A protein surface that mixes exposed hydrocarbon with polar groups poses a double problem: a partner must cover the greasy side chains without stranding amides and charges away from water. The largely helical site on this target, a bacterial DUF739 family protein, presented that problem to a nanobody.

Target sequence: MINVLKLKARLKEKDLTQVELAKKMGIDPATLNKKLNNELGETLKVAEAQMMKEILEIPNSEVIEYFFK

Starting nanobody: QVQLQESGGGLVQAGGSLRLSCTTSGFTEDIAILSWFRQAPGEEREFVGAILNIGDVTYYADSVKGRFTISRDNAKNTFYLQMNSLKTEDTAVYYCAASLEFGSLRDPNSEFYYWGQGTQVTVSS

Every structure and verdict here came from computation rather than measurement. Residues were numbered sequentially along each chain, not by an antibody scheme. Initially, the nanobody's CDR2 loop lay against target residues including Q50, V63 and I64, while binder I33, L52, F102 and L105 gathered around target F68. Each candidate was compared with the parent sequence, the best nanobody up to that point, and only improvements were kept.

The G55L/F102W variant's predicted affinity fell sharply. In the parent, the backbone of CDR2 residue G55 hydrogen-bonded to target N60, and F102 in CDR3 touched target V46, A49 and F68. The candidate could not be placed reliably; crowding was plausible, but neither enlargement could be blamed alone.

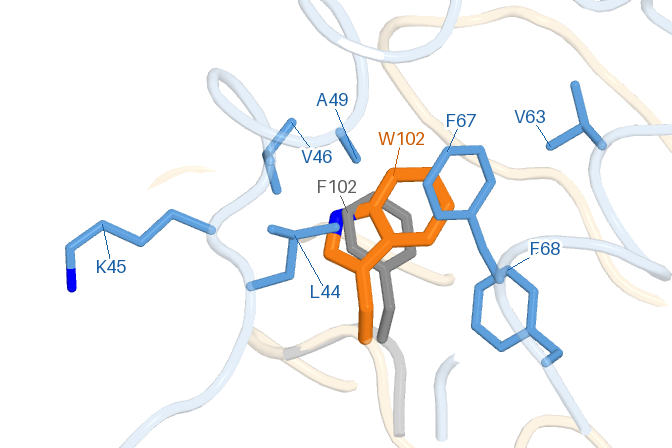
F102W near target V46, A49 and F68, with the old side chain gray, the new one orange and target residues blue. Dashes in these pictures mark polar contacts in a single prediction; the text counts only contacts that most of the models share.

The modelled effect of I33L on binding was neutral, and the parent sequence stayed. Both isomers rested against target F68 from CDR1, suggesting tolerance for a shifted branch point.

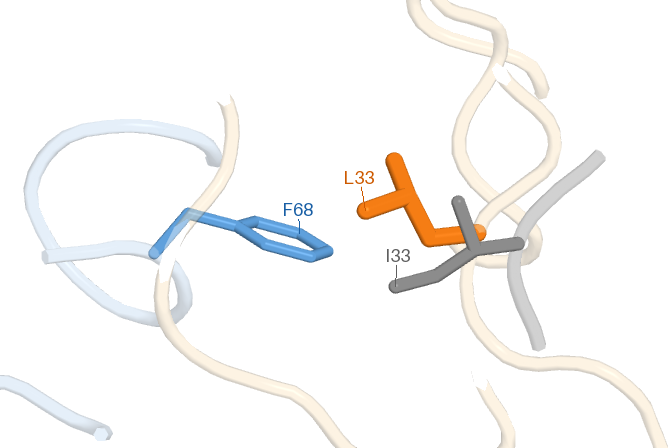
I33L beside target F68.

All told, the I54F variant was predicted to bind more weakly. Isoleucine, in CDR2, lay among target A49, K53, V63 and F67. The ring also reached Q50 and F68, but binder V57 lost target I64, so the extra bulk may have displaced its neighbours.

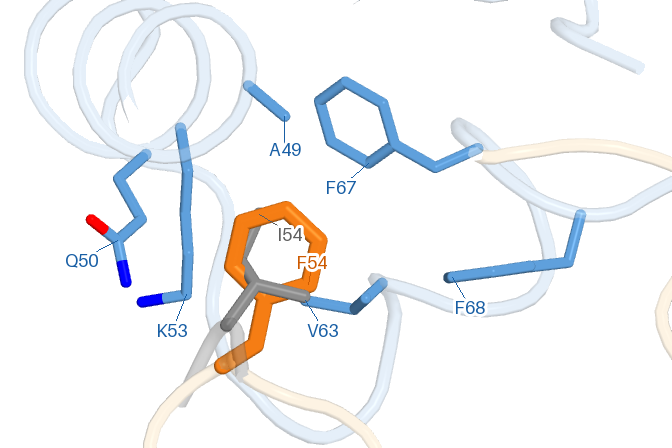
I54F among target A49, K53, V63 and F67.

G55S was expected to leave binding about as it was, and was not kept. Serine only grazed target K53 and N60, and the backbone hydrogen bond to N60 disappeared at little apparent cost.

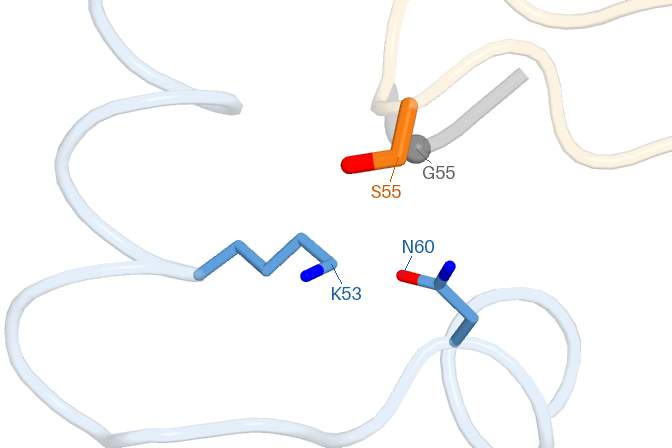
G55S beside target K53 and N60.

D30I/F102E brought a predicted loss of affinity. CDR1 position 30 still touched target V46. Glutamate gave up target V46 and A49, met F67 and F68, and formed a backbone hydrogen bond with M1, while binder L105 lost F68. A carboxylate among nonpolar groups was a likely burden, though it was not tested alone.

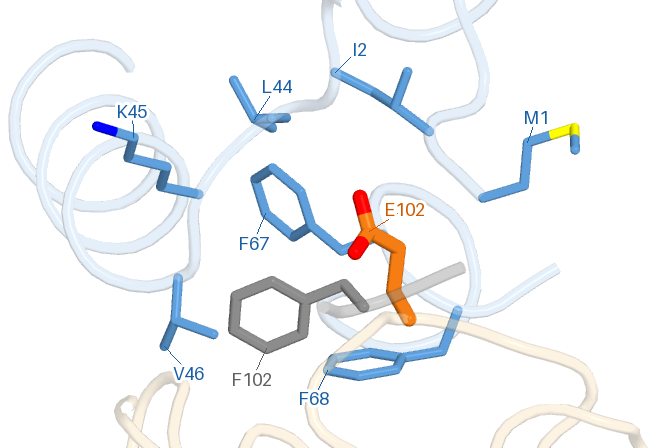
F102E near target M1, V46, F67 and F68.

Against the parent sequence, F102N was far weaker in predicted binding. No dependable arrangement emerged, perhaps because a small polar amide could not replace the ring against target V46, A49 and F68.

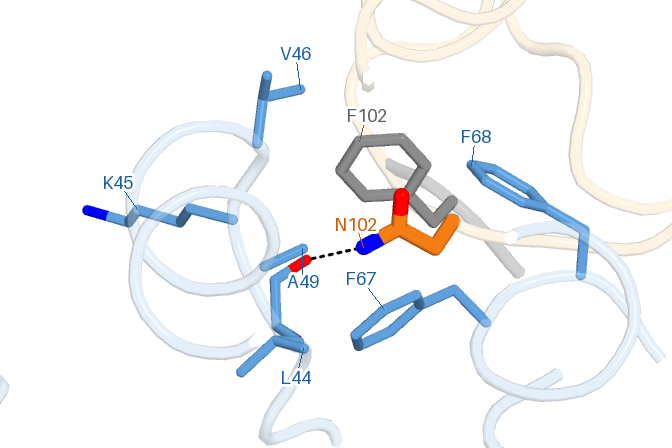
F102N near target V46, A49 and F68.

The F102L variant's computed affinity increased, and it became the parent sequence. Leucine kept target F68 and exchanged V46 and A49 for L44. Binder I54 also gained target F68, and binder L105 gained I64. A smaller, still nonpolar residue may have let the surrounding loops settle closer.

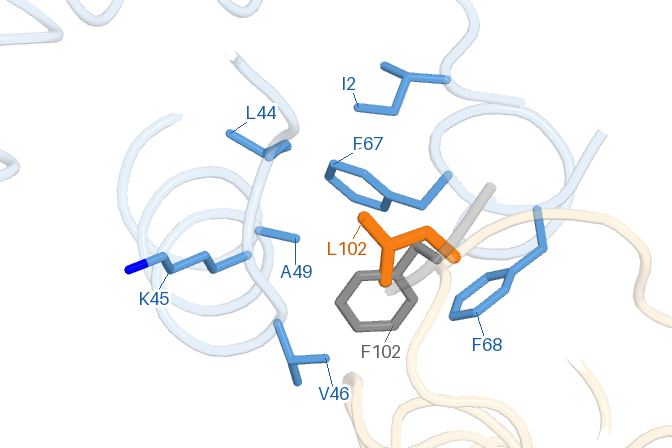
F102L among target L44, V46 and F68.

The effect of I33W on predicted binding was severely detrimental. Tryptophan still met target F68, but binder N53 lost its backbone hydrogen bond to target Q50. Since leucine had been tolerated here, the indole's size was the probable difficulty.

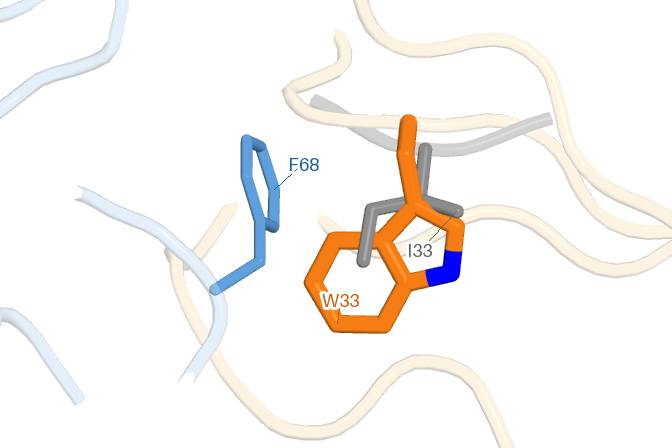
I33W beside target F68.

Overall, L52M/V57F was modelled as binding much more weakly. In the parent's CDR2, L52 covered target I64 and F68, and V57 met N60 and V63. The candidate had no trustworthy placement, leaving the effects of the flexible methionine and the bulky ring unresolved.

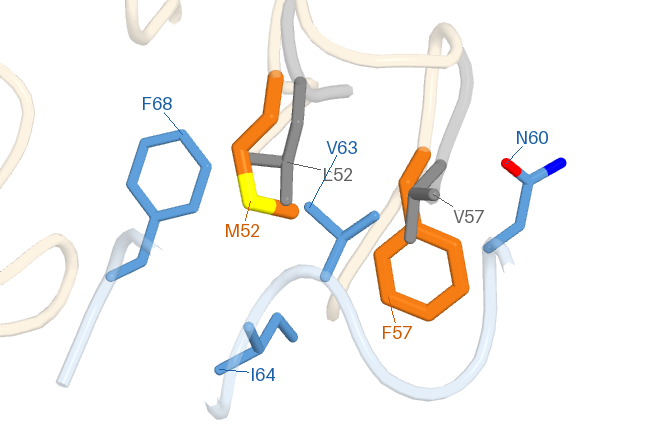
L52M/V57F near target N60, V63, I64 and F68.

I54R/G103P was expected to weaken binding greatly. Binder I54 had occupied a mostly hydrophobic patch bordered by target K53, while G103 in CDR3 skimmed target M1 and F67. No reliable complex resulted. Arginine's charge near the lysine or proline's backbone restriction could each have contributed.

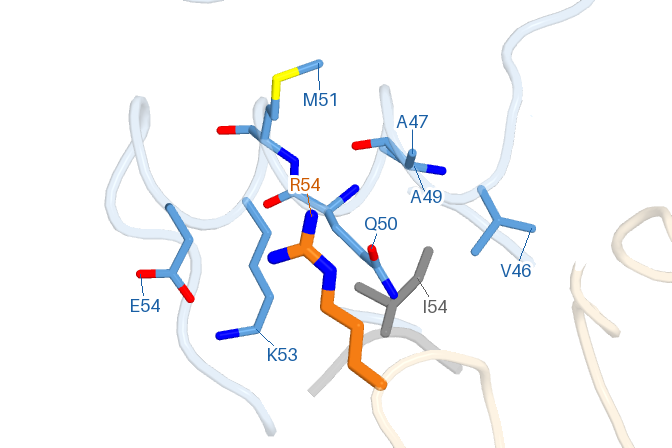
I54R, laid onto the parent's pose, near target A49, Q50 and K53.

S104F/L105Y, both in CDR3, registered as a computed loss of affinity. Serine had brushed target M1 and K69, whereas phenylalanine found no lasting partner; position 105 switched from target I64 to F68. An unburied ring or the loss of leucine's fit might have explained the decline.

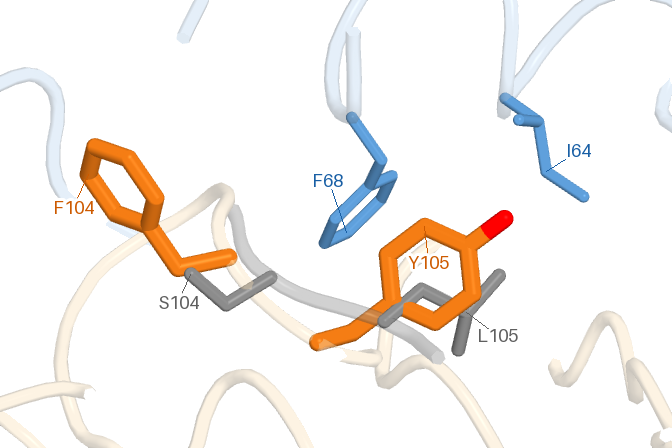
S104F/L105Y near target I64 and F68.

Relative to the parent sequence, I54E/Y59F was predicted to bind far more weakly. Binder Y59 had leaned on target I64, and I54 on a patch including V63, F67 and F68, but the candidate's position was uncertain. Stripping water from glutamate seemed costlier than removing tyrosine's hydroxyl, although the mutations were never separated.

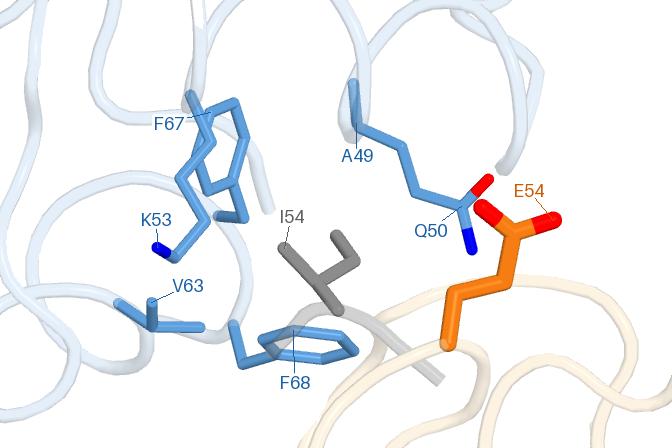
I54E, laid onto the parent's pose, near target K53, V63, F67 and F68.

The L52Y variant's modelled affinity dropped steeply. Tyrosine touched target I64 and F68 just as leucine had, but binder L105 lost its contact with I64. The larger, rigid ring may have crowded a surface shared by CDR2 and CDR3.

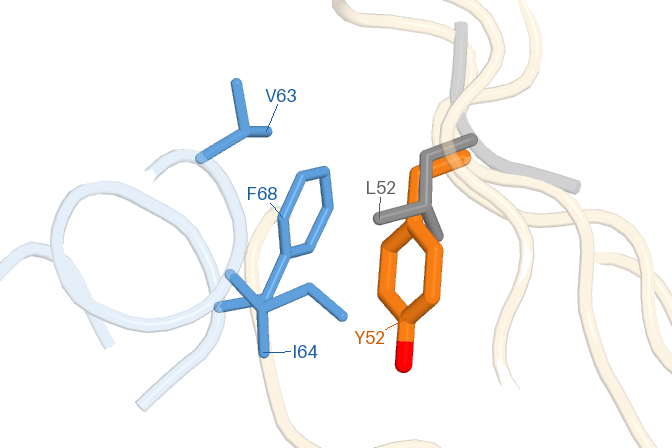
L52Y near target V63, I64 and F68.

The effect of G103V on predicted binding was favorable, and the mutation was carried forward. Glycine had lightly touched target M1 and F67, and valine was similarly peripheral to M1 and F68. These contacts did not explain the gain; a stiffer CDR3 was one possibility.

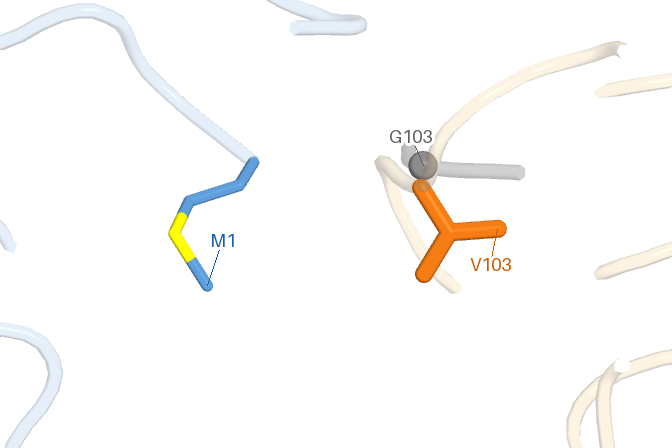
G103V beside target M1.

On balance, the G55Q variant was computed to bind about as well as its parent, so glycine remained. Glutamine made fuller contact with target K53 and N60, and binder A32 reached V46. However, binder D30 and N53 lost V46, and I54 lost target A49, changes that may have cancelled the gains.

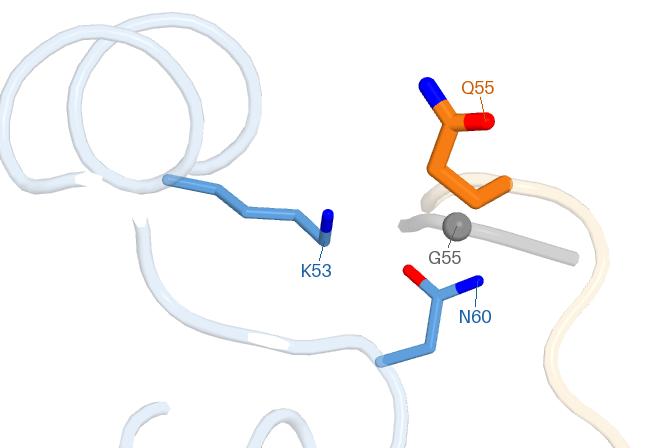
G55Q beside target K53 and N60.

L102I was expected to weaken binding. Isoleucine kept target F68 and the backbone hydrogen bond that leucine by then made with M1, but traded V46 for L44 and F67. Binder I54 also lost target K53. Because the isomers are similarly hydrophobic, shape appeared to matter here.

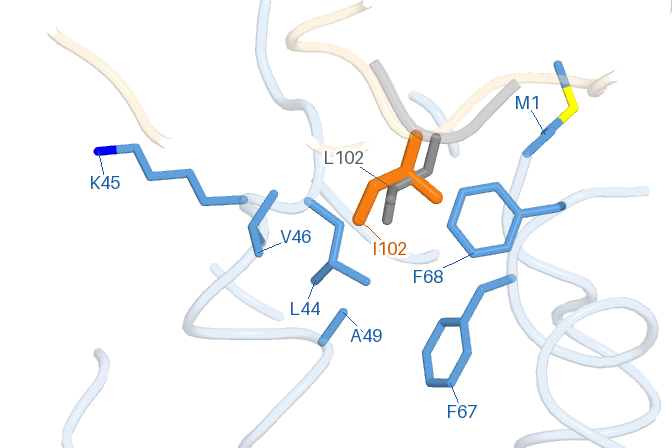
L102I among target M1, L44, V46, F67 and F68.

I54V/F112D brought a predicted gain in affinity, and the candidate became the parent sequence. Valine retained all of isoleucine's partners, while CDR3 position 112 had no persistent target contact in either form. Binder G55 replaced N53 in bonding through its backbone to target Q50, A32 replaced D30 against target V46, and L102 gained target I2. Trimming position 54 may have eased CDR2's fit, but neither mutation could be credited separately.

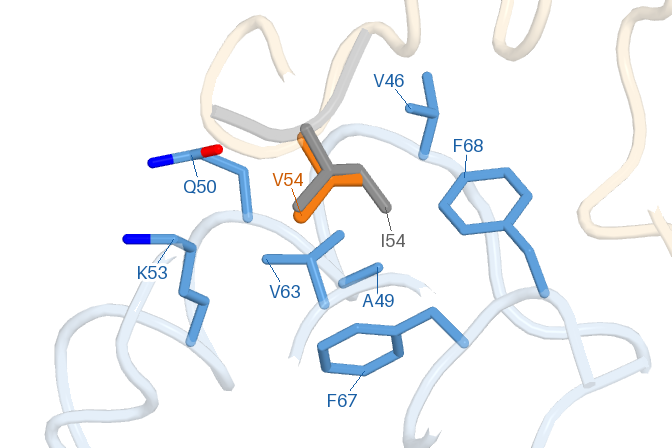
I54V among target A49, K53, V63, F67 and F68.

Compared with the parent sequence, N53L/L105I was roughly equivalent in predicted affinity and was not adopted. CDR2 position 53 went from resting on target V46 to skimming V46 and Q50. Isoleucine preserved position 105's contacts with target I64 and F68, including a backbone hydrogen bond to F68. Binder R106 gained a salt bridge to target E65, and D30 regained V46 as L102 lost it, with no evident net benefit.

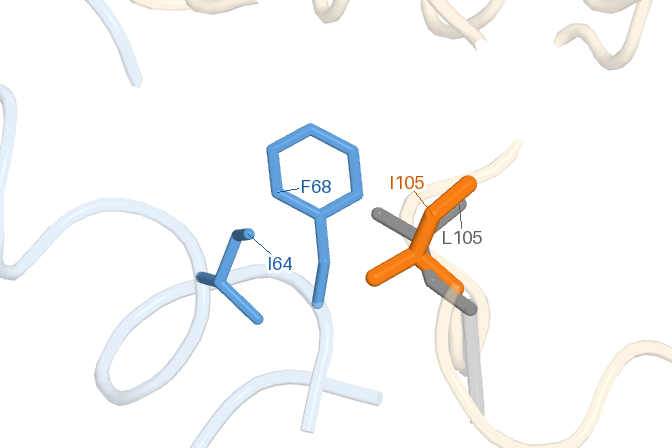
L105I beside target I64 and F68.

The best design therefore carried I54V/F102L/G103V/F112D. It was predicted to bind far better than the starting nanobody, and its interface was modelled with confidence.

Final nanobody: QVQLQESGGGLVQAGGSLRLSCTTSGFTEDIAILSWFRQAPGEEREFVGAILNVGDVTYYADSVKGRFTISRDNAKNTFYLQMNSLKTEDTAVYYCAASLELVSLRDPNSEDYYWGQGTQVTVSS

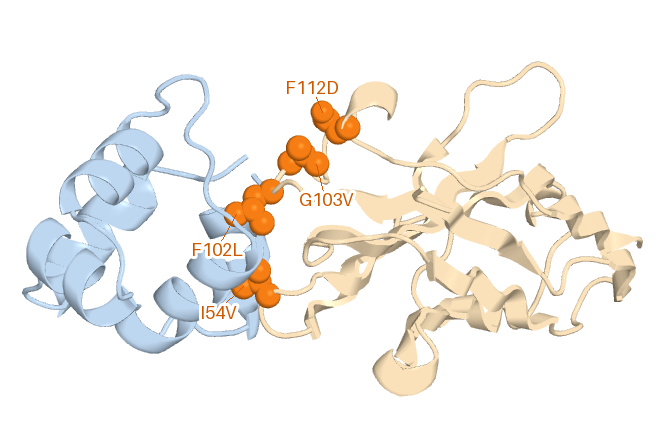
The final complex, with the target pale blue, the binder pale orange and side chains that differ from the start as orange spheres.

The predictions favored compact hydrophobic side chains around target F68, supplied by binder I33, L52, V54, L102 and L105, with V57 and Y59 extending the cover over target I64. Backbone hydrogen bonds from binder G55, L102 and L105 to target Q50, M1 and F68, respectively, completed the interface. Position 102 did best with leucine, position 54 suited valine or isoleucine, and position 103 preferred valine to glycine. Position 55 tolerated serine and glutamine, and position 33 accepted leucine.

The predictions argued against aromatic enlargement at binder positions 33, 52 and 54, and against a polar residue at 102. Candidates with a charge at 54 or 102 also fared poorly, though always alongside another mutation. Around this target's hydrophobic patch, a well-fitting aliphatic side chain was generally favored over a larger ring.